# Designing a minibinder against a DJ-1/PfpI domain-containing protein

The target is a DJ-1/PfpI domain-containing protein.

Target sequence: MENKKVAVFLVNGFEEIEAVTPIDLLQRAGINVDTVSITKDNLVESARRMKILADKIIDDIDFSEYDMLILPGGPGVGNYFNSQTLLDNVLKFSKDNENKKIAAICAAPTVLSSLGILEGKNAVCFPACENELVKGKAVLGKDRAVTDGNVITSRSAGTALDFAFEIISELLEKKEAEKIADEIVYK

Starting binder sequence: QERYSSASELAKAYVMRLLRSMKEYAKEKGSESAWDEFRFWVEAMKRYGGDDIDEEPIEELLNS

Folding the sequences together gives this model.
């Protein structure tokens, strides 16, 4: 076990592929993963009506234990704003460049942009959401996944594997991501 | 609580801003699939937005 720990946050309306892919692949790499509901209810319903019982609720976690906070996208992305605890800690992680990391995919990068986190950073998001990143003064790109400093962003369900590999590379090493890619027949 | 009410107003403003951007994107693309995705997001945001989502402005956006 590599001693790395991440929290994957789940909101009602989360995108299934974007959430489950990092949950699956990070555990294959030996990373400890907690799924965390942002409400008082562990039961979370995805955008396409999958029901997932999160490992924990946000009131019960200690953010200092995590190396990375992961925000999947989906039409439920607005619900992130209903947890001031989450927003405060995402901002806190963004400012601890040396010890903490944040990853967001699809529409979730717009949450980071609204908090000012992406100003001046290379970032990507779901194509329909790009105006929000521009408003937040991100350096908008077209890469399937991109790291700038301690922030990782990716585009959509179709880049969820690239997102997870980028996370594994940043938490461990690139060769660990390559090993997982081979094992799951990525190519 | 007032804390949640304030967070709710932030969420409502964010949702509307995002949906307007997605509508403009669908309009620019002009494709059926881009409009289907926009409508899916509208319906999913209504379904999953909790007690704090304001459905009337969302319906107005959908129908305009």
């Amino acid at each position: 076990m590599e001693n790395k720990k991440v929290a994957v946050f789940l909101v009602n309306g989360f995108e299934e592929i974007e959430a489950v892919t990092p949950i699956d692949l990070l555990q294959r790499a030996g990373i400890n993963v907690d799924t965390v509901s942002i409400t008082k209810d562990n039961l979370v319903e995805s955008a396409r009506r999958m029901k997932i019982l999160a490992d924990k609720i946000i009131d019960d976690i200690d953010f200092s234990e995590y190396d990375m906070l992961i925000l999947p996208g989906g039409p439920g992305v607005g619900n992130y704003f209903n947890s001031q605890t989450l927003l405060d800690n995402v901002l806190k992680f963004s400012k601890d460049n040396e010890n903490k990391k944040i990853a967001a995919i699809c529409a979730a990068p717009t949450v980071l942009s609204s908090l000012g986190i992406l100003e001046g950073k290379n970032a990507v998001c779901f194509p329909a959401c790009e105006n929000e990143l521009v408003k937040g003064k991100a350096v908008l790109g077209k890469d399937r996944a991109v790291t700038d400093g301690n922030v990782i962003t990716s585009r959509s369900a179709g880049t969820a594997l690239d997102f997870a590999f980028e996370i594994i590379s940043e938490l461990l090493e690139k060769k660990e991501a390559e090993k997982i890619a081979d094992e799951i027949v990525y190519k | 609580q007032e804390r949640y009410s304030s967070a709710s107003e932030l969420a409502k403003a964010y949702v509307m801003r995002l949906l307007r951007s997605m509508k403009e994107y669908a309009k620019e693309k002009g494709s059926e699939s881009a409009w289907d995705e926009f409508r899916f997001w509208v319906e999913a945001m209504k379904r999953y937005g909790g007690d704090d989502i304001d459905e009337e402005p969302i319906e107005e956006l959908l129908n305009s």

Every structure and outcome here comes from computation, and none from measured binding.

## The second helix beside target R48 and P75

What happens when the binder's second helix takes F40Q and W41M together? The pair is predicted to impair binding. In the parent, the best design so far, F40 lies against target A47 and R48, while W41 covers target G74, P75, C106 and A107. Q40 makes no lasting contact and M41 keeps only P75, although binder S21 now meets target E132. Lost aromatic surface probably explains the decline, but neither mutation is tested alone. The starting design remains the parent.

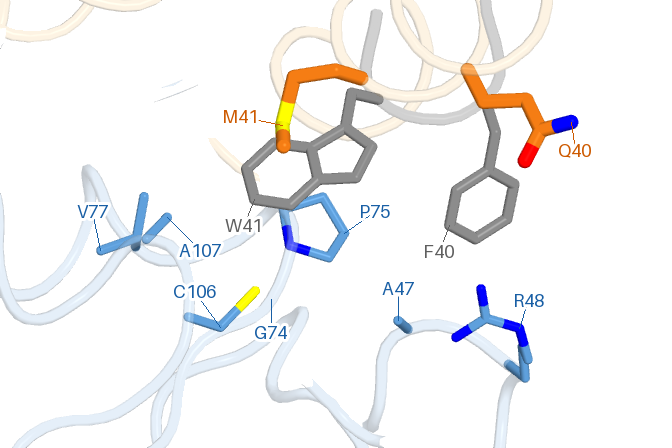
F40Q and W41M near target A47, R48, P75 and A107, with old side chains in gray, new ones in orange and target residues in blue. Dashes in these pictures mark polar contacts in a single prediction; only those that persist from model to model count as bonds in the text.

## The first helix, from target G78 to E132

How does V15N, in the binder's first helix, fare? This design is superior by the score and becomes the parent. Valine and asparagine both merely graze target G78, and binder W41 loses its contact with target C106. A polar amide may suit this marginal position better than a hydrophobic group, but the contacts do not explain the gain.

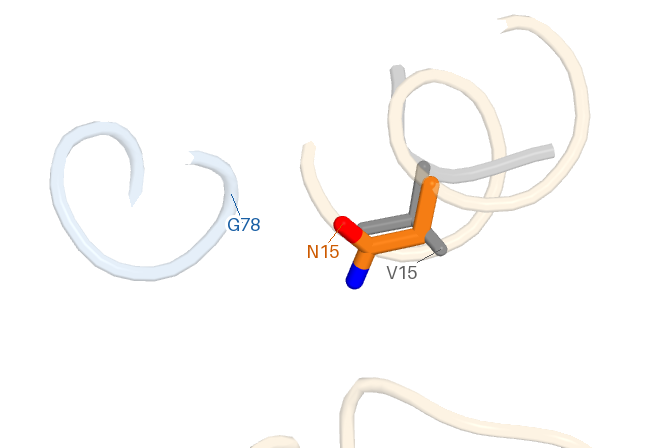
V15N beside target G78.

Does adding a hydroxyl through A7S make a difference? Predicted binding is essentially unchanged, so A7 stays. Either residue sits early in the first helix and only brushes target F81 and N82, and the serine finds no hydrogen-bond partner on the target.

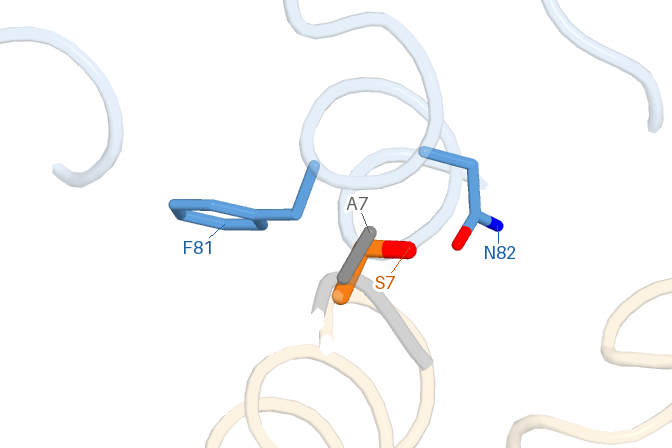
A7S beside target F81 and N82.

What about L10Y with L18I, both on the first helix? Together they are predicted to improve binding, and both are carried forward. Y10 rests against target F81 as leucine did, while I18 keeps target C129 and also reaches E132. An aromatic ring may pair well with F81, or isoleucine's different branching may fit better near E132. The gain cannot be assigned to either mutation from this comparison.

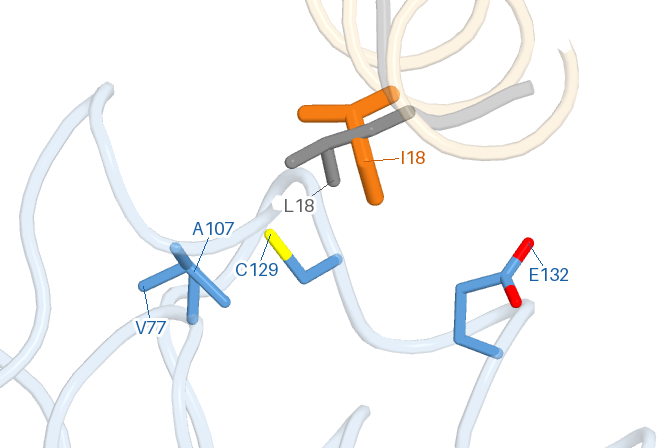
L18I among target V77, A107, C129 and E132.

What does the smaller side chain of Y14T do? It leaves the design inferior by the score, and Y14 is retained. The tyrosine lies across target V77, G78, F81 and T110 and hydrogen-bonds to T110, whereas threonine hardly reaches F81. Binder I18 also loses target E132. New contacts from binder Y10 to target S114 and binder M22 to target F126 do not compensate. Threonine has a hydroxyl too, but seems too short to span this patch.

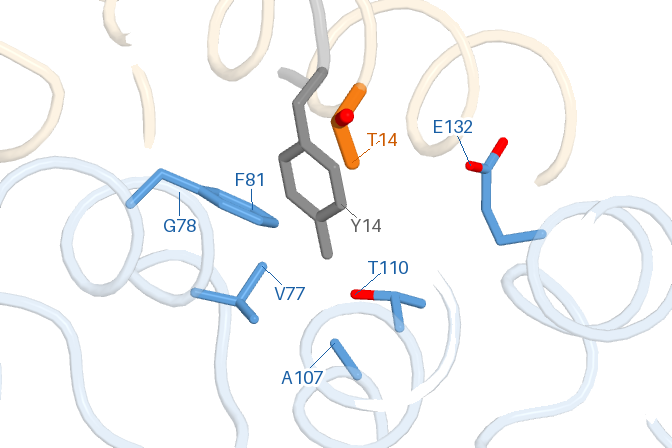
Y14T facing target V77, G78, F81 and T110.

How does S21H, farther along the helix, compare? The score is about level, and the parent keeps S21. Serine skims target A128 and N131; histidine instead leans on target E132 and hydrogen-bonds to it. The new bond may only repay the cost of taking these polar groups away from water.

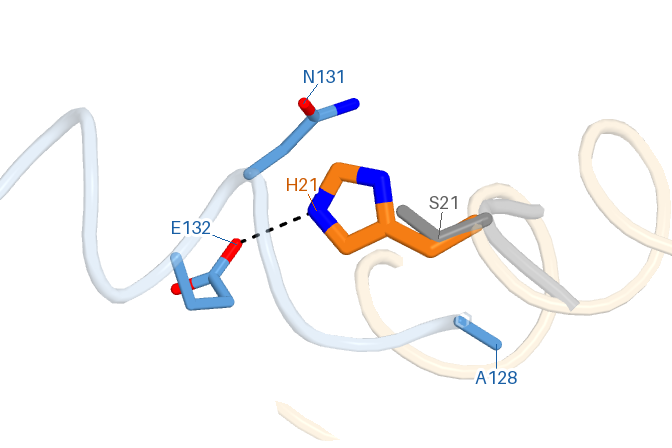
S21H near target A128, N131 and E132.

## The loop and first helix around target N79 to N82

What follows from D52N, in the loop after the binder's second helix? Binding is predicted to improve, and N52 joins the parent. Aspartate hydrogen-bonds to target N82 alone, while asparagine bonds to both N79 and N82. The side chains are similar in size, but the neutral amide can donate hydrogen bonds as well as accept them. That versatility, or the removal of a charge, plausibly suits the two target amides.

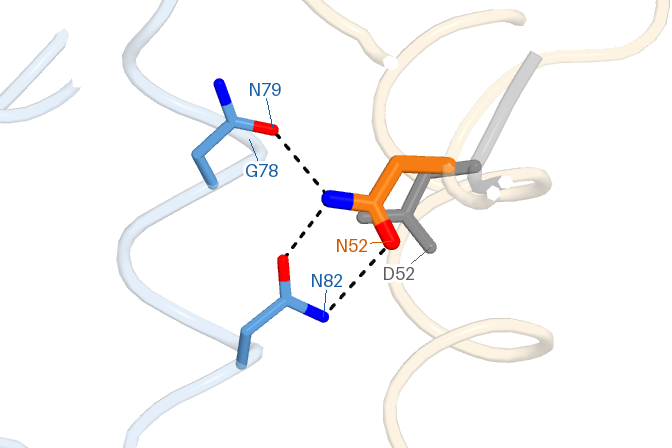
D52N near target G78, N79 and N82.

Does S8L, a larger hydrophobic residue in the first helix, change anything? The design scores much like the parent and is set aside. S8 has only a glancing contact with target N82, and leucine has no consistent contact, so its extra surface apparently goes unused.

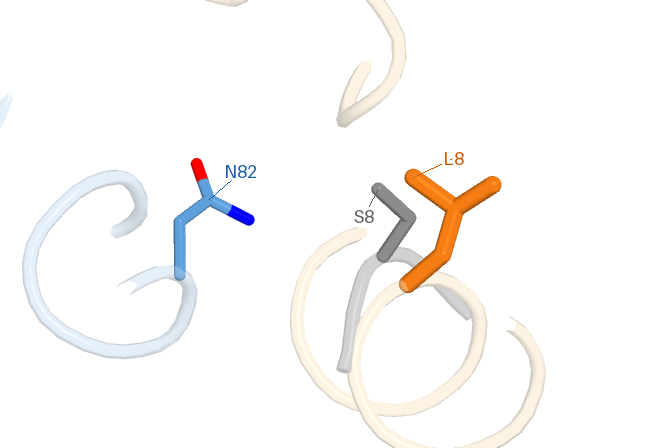
S8L beside target N82.

What happens when Y14F removes the tyrosine's hydroxyl? Predicted binding holds steady, and the parent stays as it is. F14 loses the hydrogen bond to target T110 but still covers V77, G78, F81 and T110. Set beside Y14T, this suggests that the ring's packing matters more than the hydrogen bond.

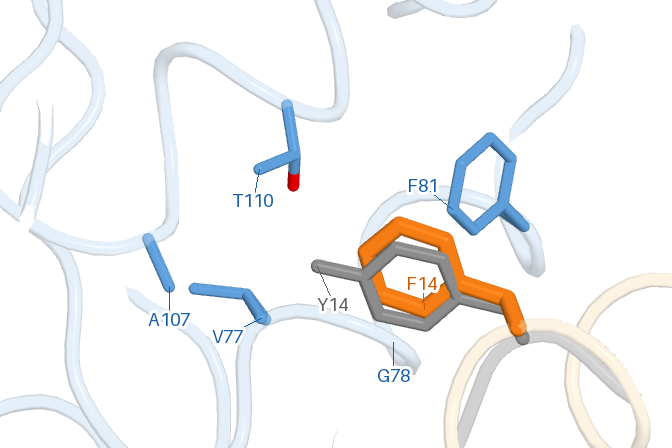
Y14F facing target V77, G78, F81 and T110.

How does the first helix respond to S8D with A11L? These mutations are predicted to impair binding, and neither is kept. D8 gives up serine's faint contact with target N82. L11 presses against target F81, where alanine only grazed G78 and F81, but binder Y14 loses target V77 and T110, and binder I18 loses target C129. The larger leucine may wedge the helix away from the target, though the new charge at position 8 could also contribute.

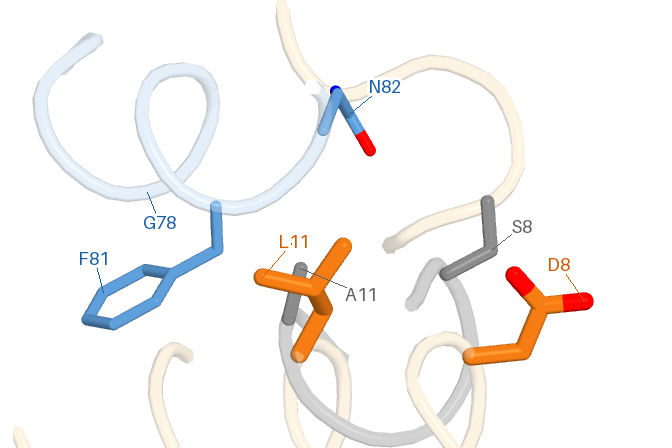
S8D and A11L near target G78, F81 and N82.

## Around target E45 and the G74 to N79 stretch

What comes of pairing N15Y in the first helix with Y48L in the second? By the score, the result is inferior, so the parent stands. Y48 lies against target N12, G13, E45, S46 and A47, with hydrogen bonds to E45 and the S46 backbone. Leucine keeps the first three contacts and the bond from its own backbone to target N79, but loses the other two contacts and both of those hydrogen bonds.

Y15, unlike asparagine, settles onto target G78 and bonds to N79 and the backbone of G76, G78 and N79. Binder R47 adds a salt bridge to target E45, a bond to the A47 backbone and contact with R49. Losing the polar bonds at position 48 may outweigh all this, or Y15 may fit poorly despite its bonds; the design does not separate them.

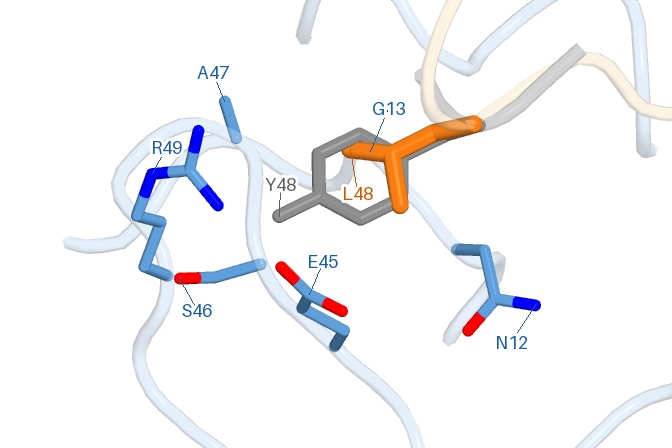
Y48L near target N12, G13, E45, S46 and A47.

How does a positive charge fare in the second helix, through W41R? The mutation is predicted to impair binding and is dropped. Tryptophan rests on target G74, P75 and A107, while arginine only skims the first two. Binder Y25 gains target F126 and binder E37 forms a salt bridge with target R48, without making up the loss. This largely nonpolar patch probably prefers a broad ring to a flexible, charged chain.

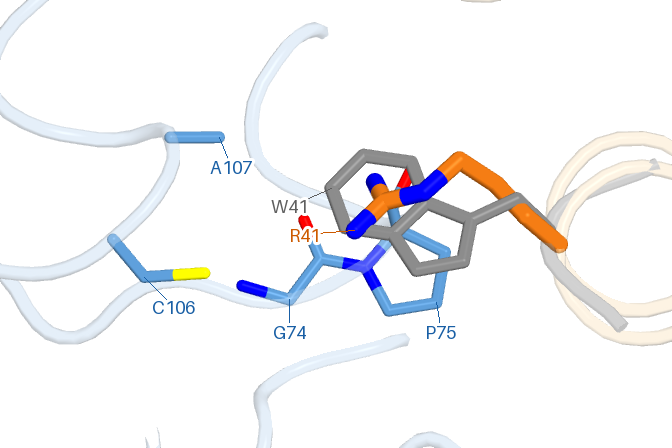
W41R near target G74, P75, C106 and A107.

What about two tyrosines in that helix, W41Y and G49Y? The design is far inferior by the score, and both are discarded. Y41 holds target G74 and P75 but misses A107. G49 scarcely meets target N79, whereas Y49 contacts P75, G76, G78 and N79 and bonds to the backbone from P75 through G78.

Meanwhile, binder I18 loses target C129, binder M45 loses target P75, and binder N52 loses its bond to target N79. A bulky ring in place of glycine may displace these established contacts, although W41Y could share responsibility.

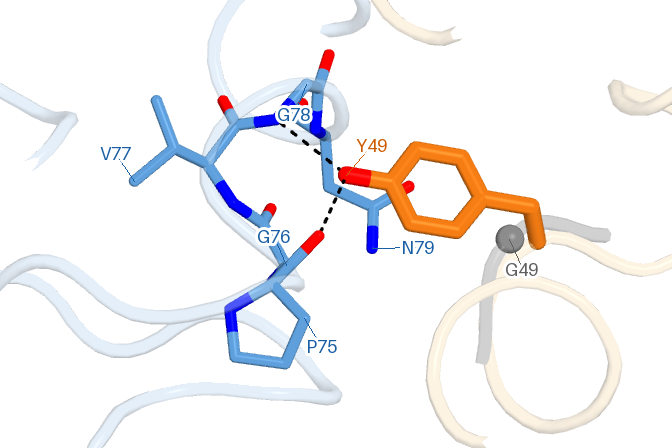
G49Y beside target P75, G76, V77, G78 and N79.

What does Y48Q do on its own? It makes no clear difference to predicted binding, and Y48 remains. Glutamine lies against only target N12 and G13, yet preserves the hydrogen bonds to E45, the S46 backbone and N79. Binder R47 also picks up target R49 and a bond to the A47 backbone. In contrast to position 14, polar bonding here seems more important than the ring.

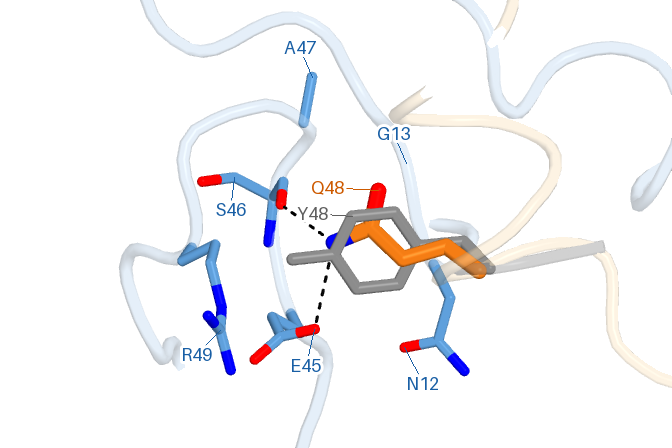
Y48Q near target N12, G13, E45 and S46.

How do Y14H and Y48N behave together? The design roughly ties with the parent and is not adopted. H14 retains target F81 and T110, including the hydrogen bond, but gives up V77 and G78. N48 keeps target N12 and G13 and the bonds to E45 and N79, while losing the S46 bond and some packing.

Binder I18 loses target C129 and E132, but binder A11 gains target F81, and binder R47 gains target R49 and a salt bridge to E45. These shifts may offset one another, with a smaller ring at 14 and a polar partner for E45 preserving enough of the interface.

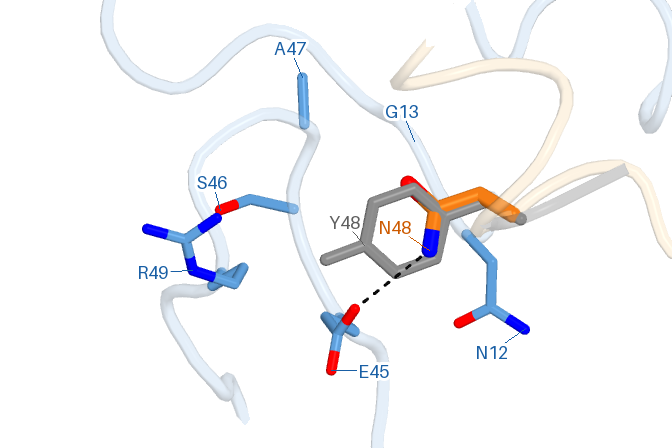
Y48N near target N12, G13, E45 and S46.

## The first helix beside target F81 and A128

What if Y14F is combined with the loop mutation I53V? The score is effectively the same, and neither is carried forward. F14 again covers target V77, G78, F81 and T110 without the hydrogen bond. Neither isoleucine nor valine at binder position 53 engages the target consistently, which fits the lack of effect.

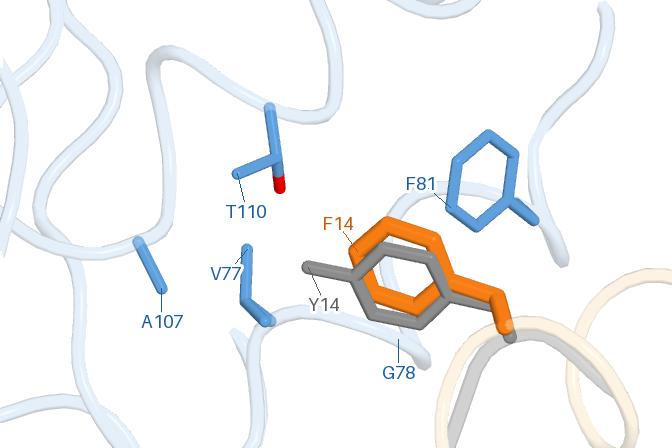
Y14F among target V77, G78, F81, A107 and T110.

Does Y10I alter the picture? Predicted binding is comparable, so the parent keeps Y10. Isoleucine sits against target F81 just as tyrosine does. An aromatic ring therefore seems unnecessary here, which hints, without proving it, that L18I mattered in the earlier paired gain.

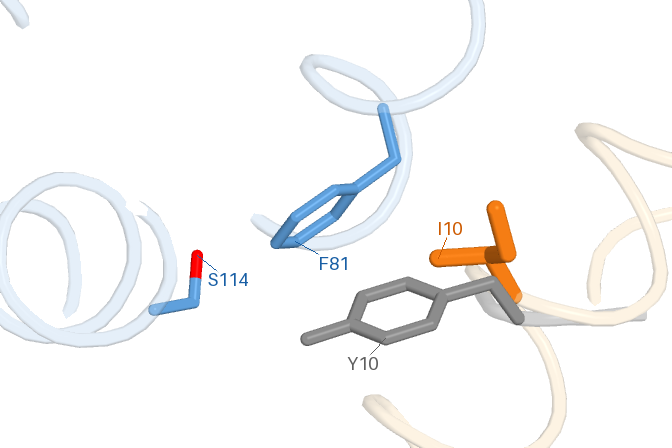
Y10I near target F81 and S114.

What happens when S21G removes a side chain? The design is on a par with the parent, and S21 stays. Glycine still grazes target A128 but no longer N131. Binder I18 loses target E132, while binder E37 gains a salt bridge to target R48. Together with S21H, this suggests that position 21 contributes little.

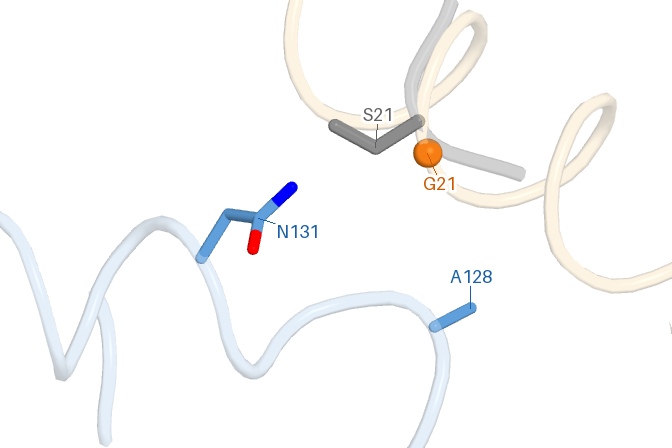
S21G near target A128 and N131.

## The whole interface

The best design carries L10Y, V15N, L18I and D52N. It is far superior to the start by the score, and its interface is predicted with confidence.

Final binder sequence: QERYSSASEYAKAYNMRILRSMKEYAKEKGSESAWDEFRFWVEAMKRYGGDNIDEEPIEELLNS

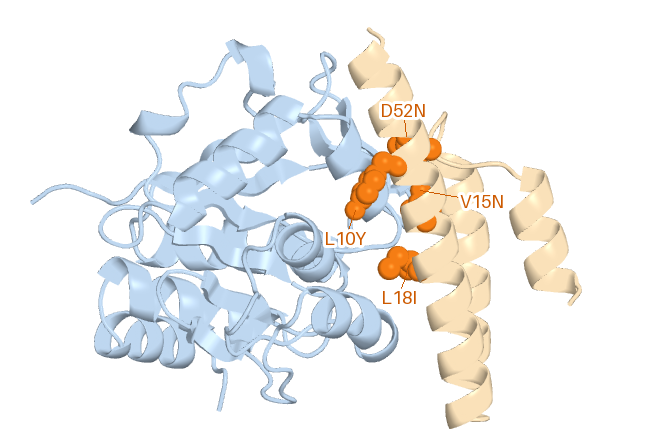
The final complex, with the target in pale blue, the binder in pale orange and side chains that differ from the start as orange spheres.

On the binder's first helix, the predictions favor a ring at position 14 against target F81 and T110; tyrosine and phenylalanine both serve, as does histidine alongside Y48N. Position 10 accepts tyrosine or isoleucine against F81, and asparagine is preferred to valine at 15. In the best design, I18 meets target C129 and E132. Binder R17 forms a salt bridge to E132, and binder M22 and Y25 cover the target's P127 and A128 patch, though these three are never varied.

On the second helix, the predictions favor tryptophan at 41 over target G74, P75 and A107, flanked by binder F40, A44 and M45. Position 48 appears to want a side chain that can hydrogen-bond to target E45, and loop position 52 an amide linking target N79 and N82.

The predictions argue against a short side chain at 14, arginine at 41, or removing both rings at 40 and 41. Less certainly, because the mutations come in pairs, they disfavor leucine at 48 and added bulk at 11, 15 or 49. New contacts are no guarantee of better predicted binding, especially when established ones are lost.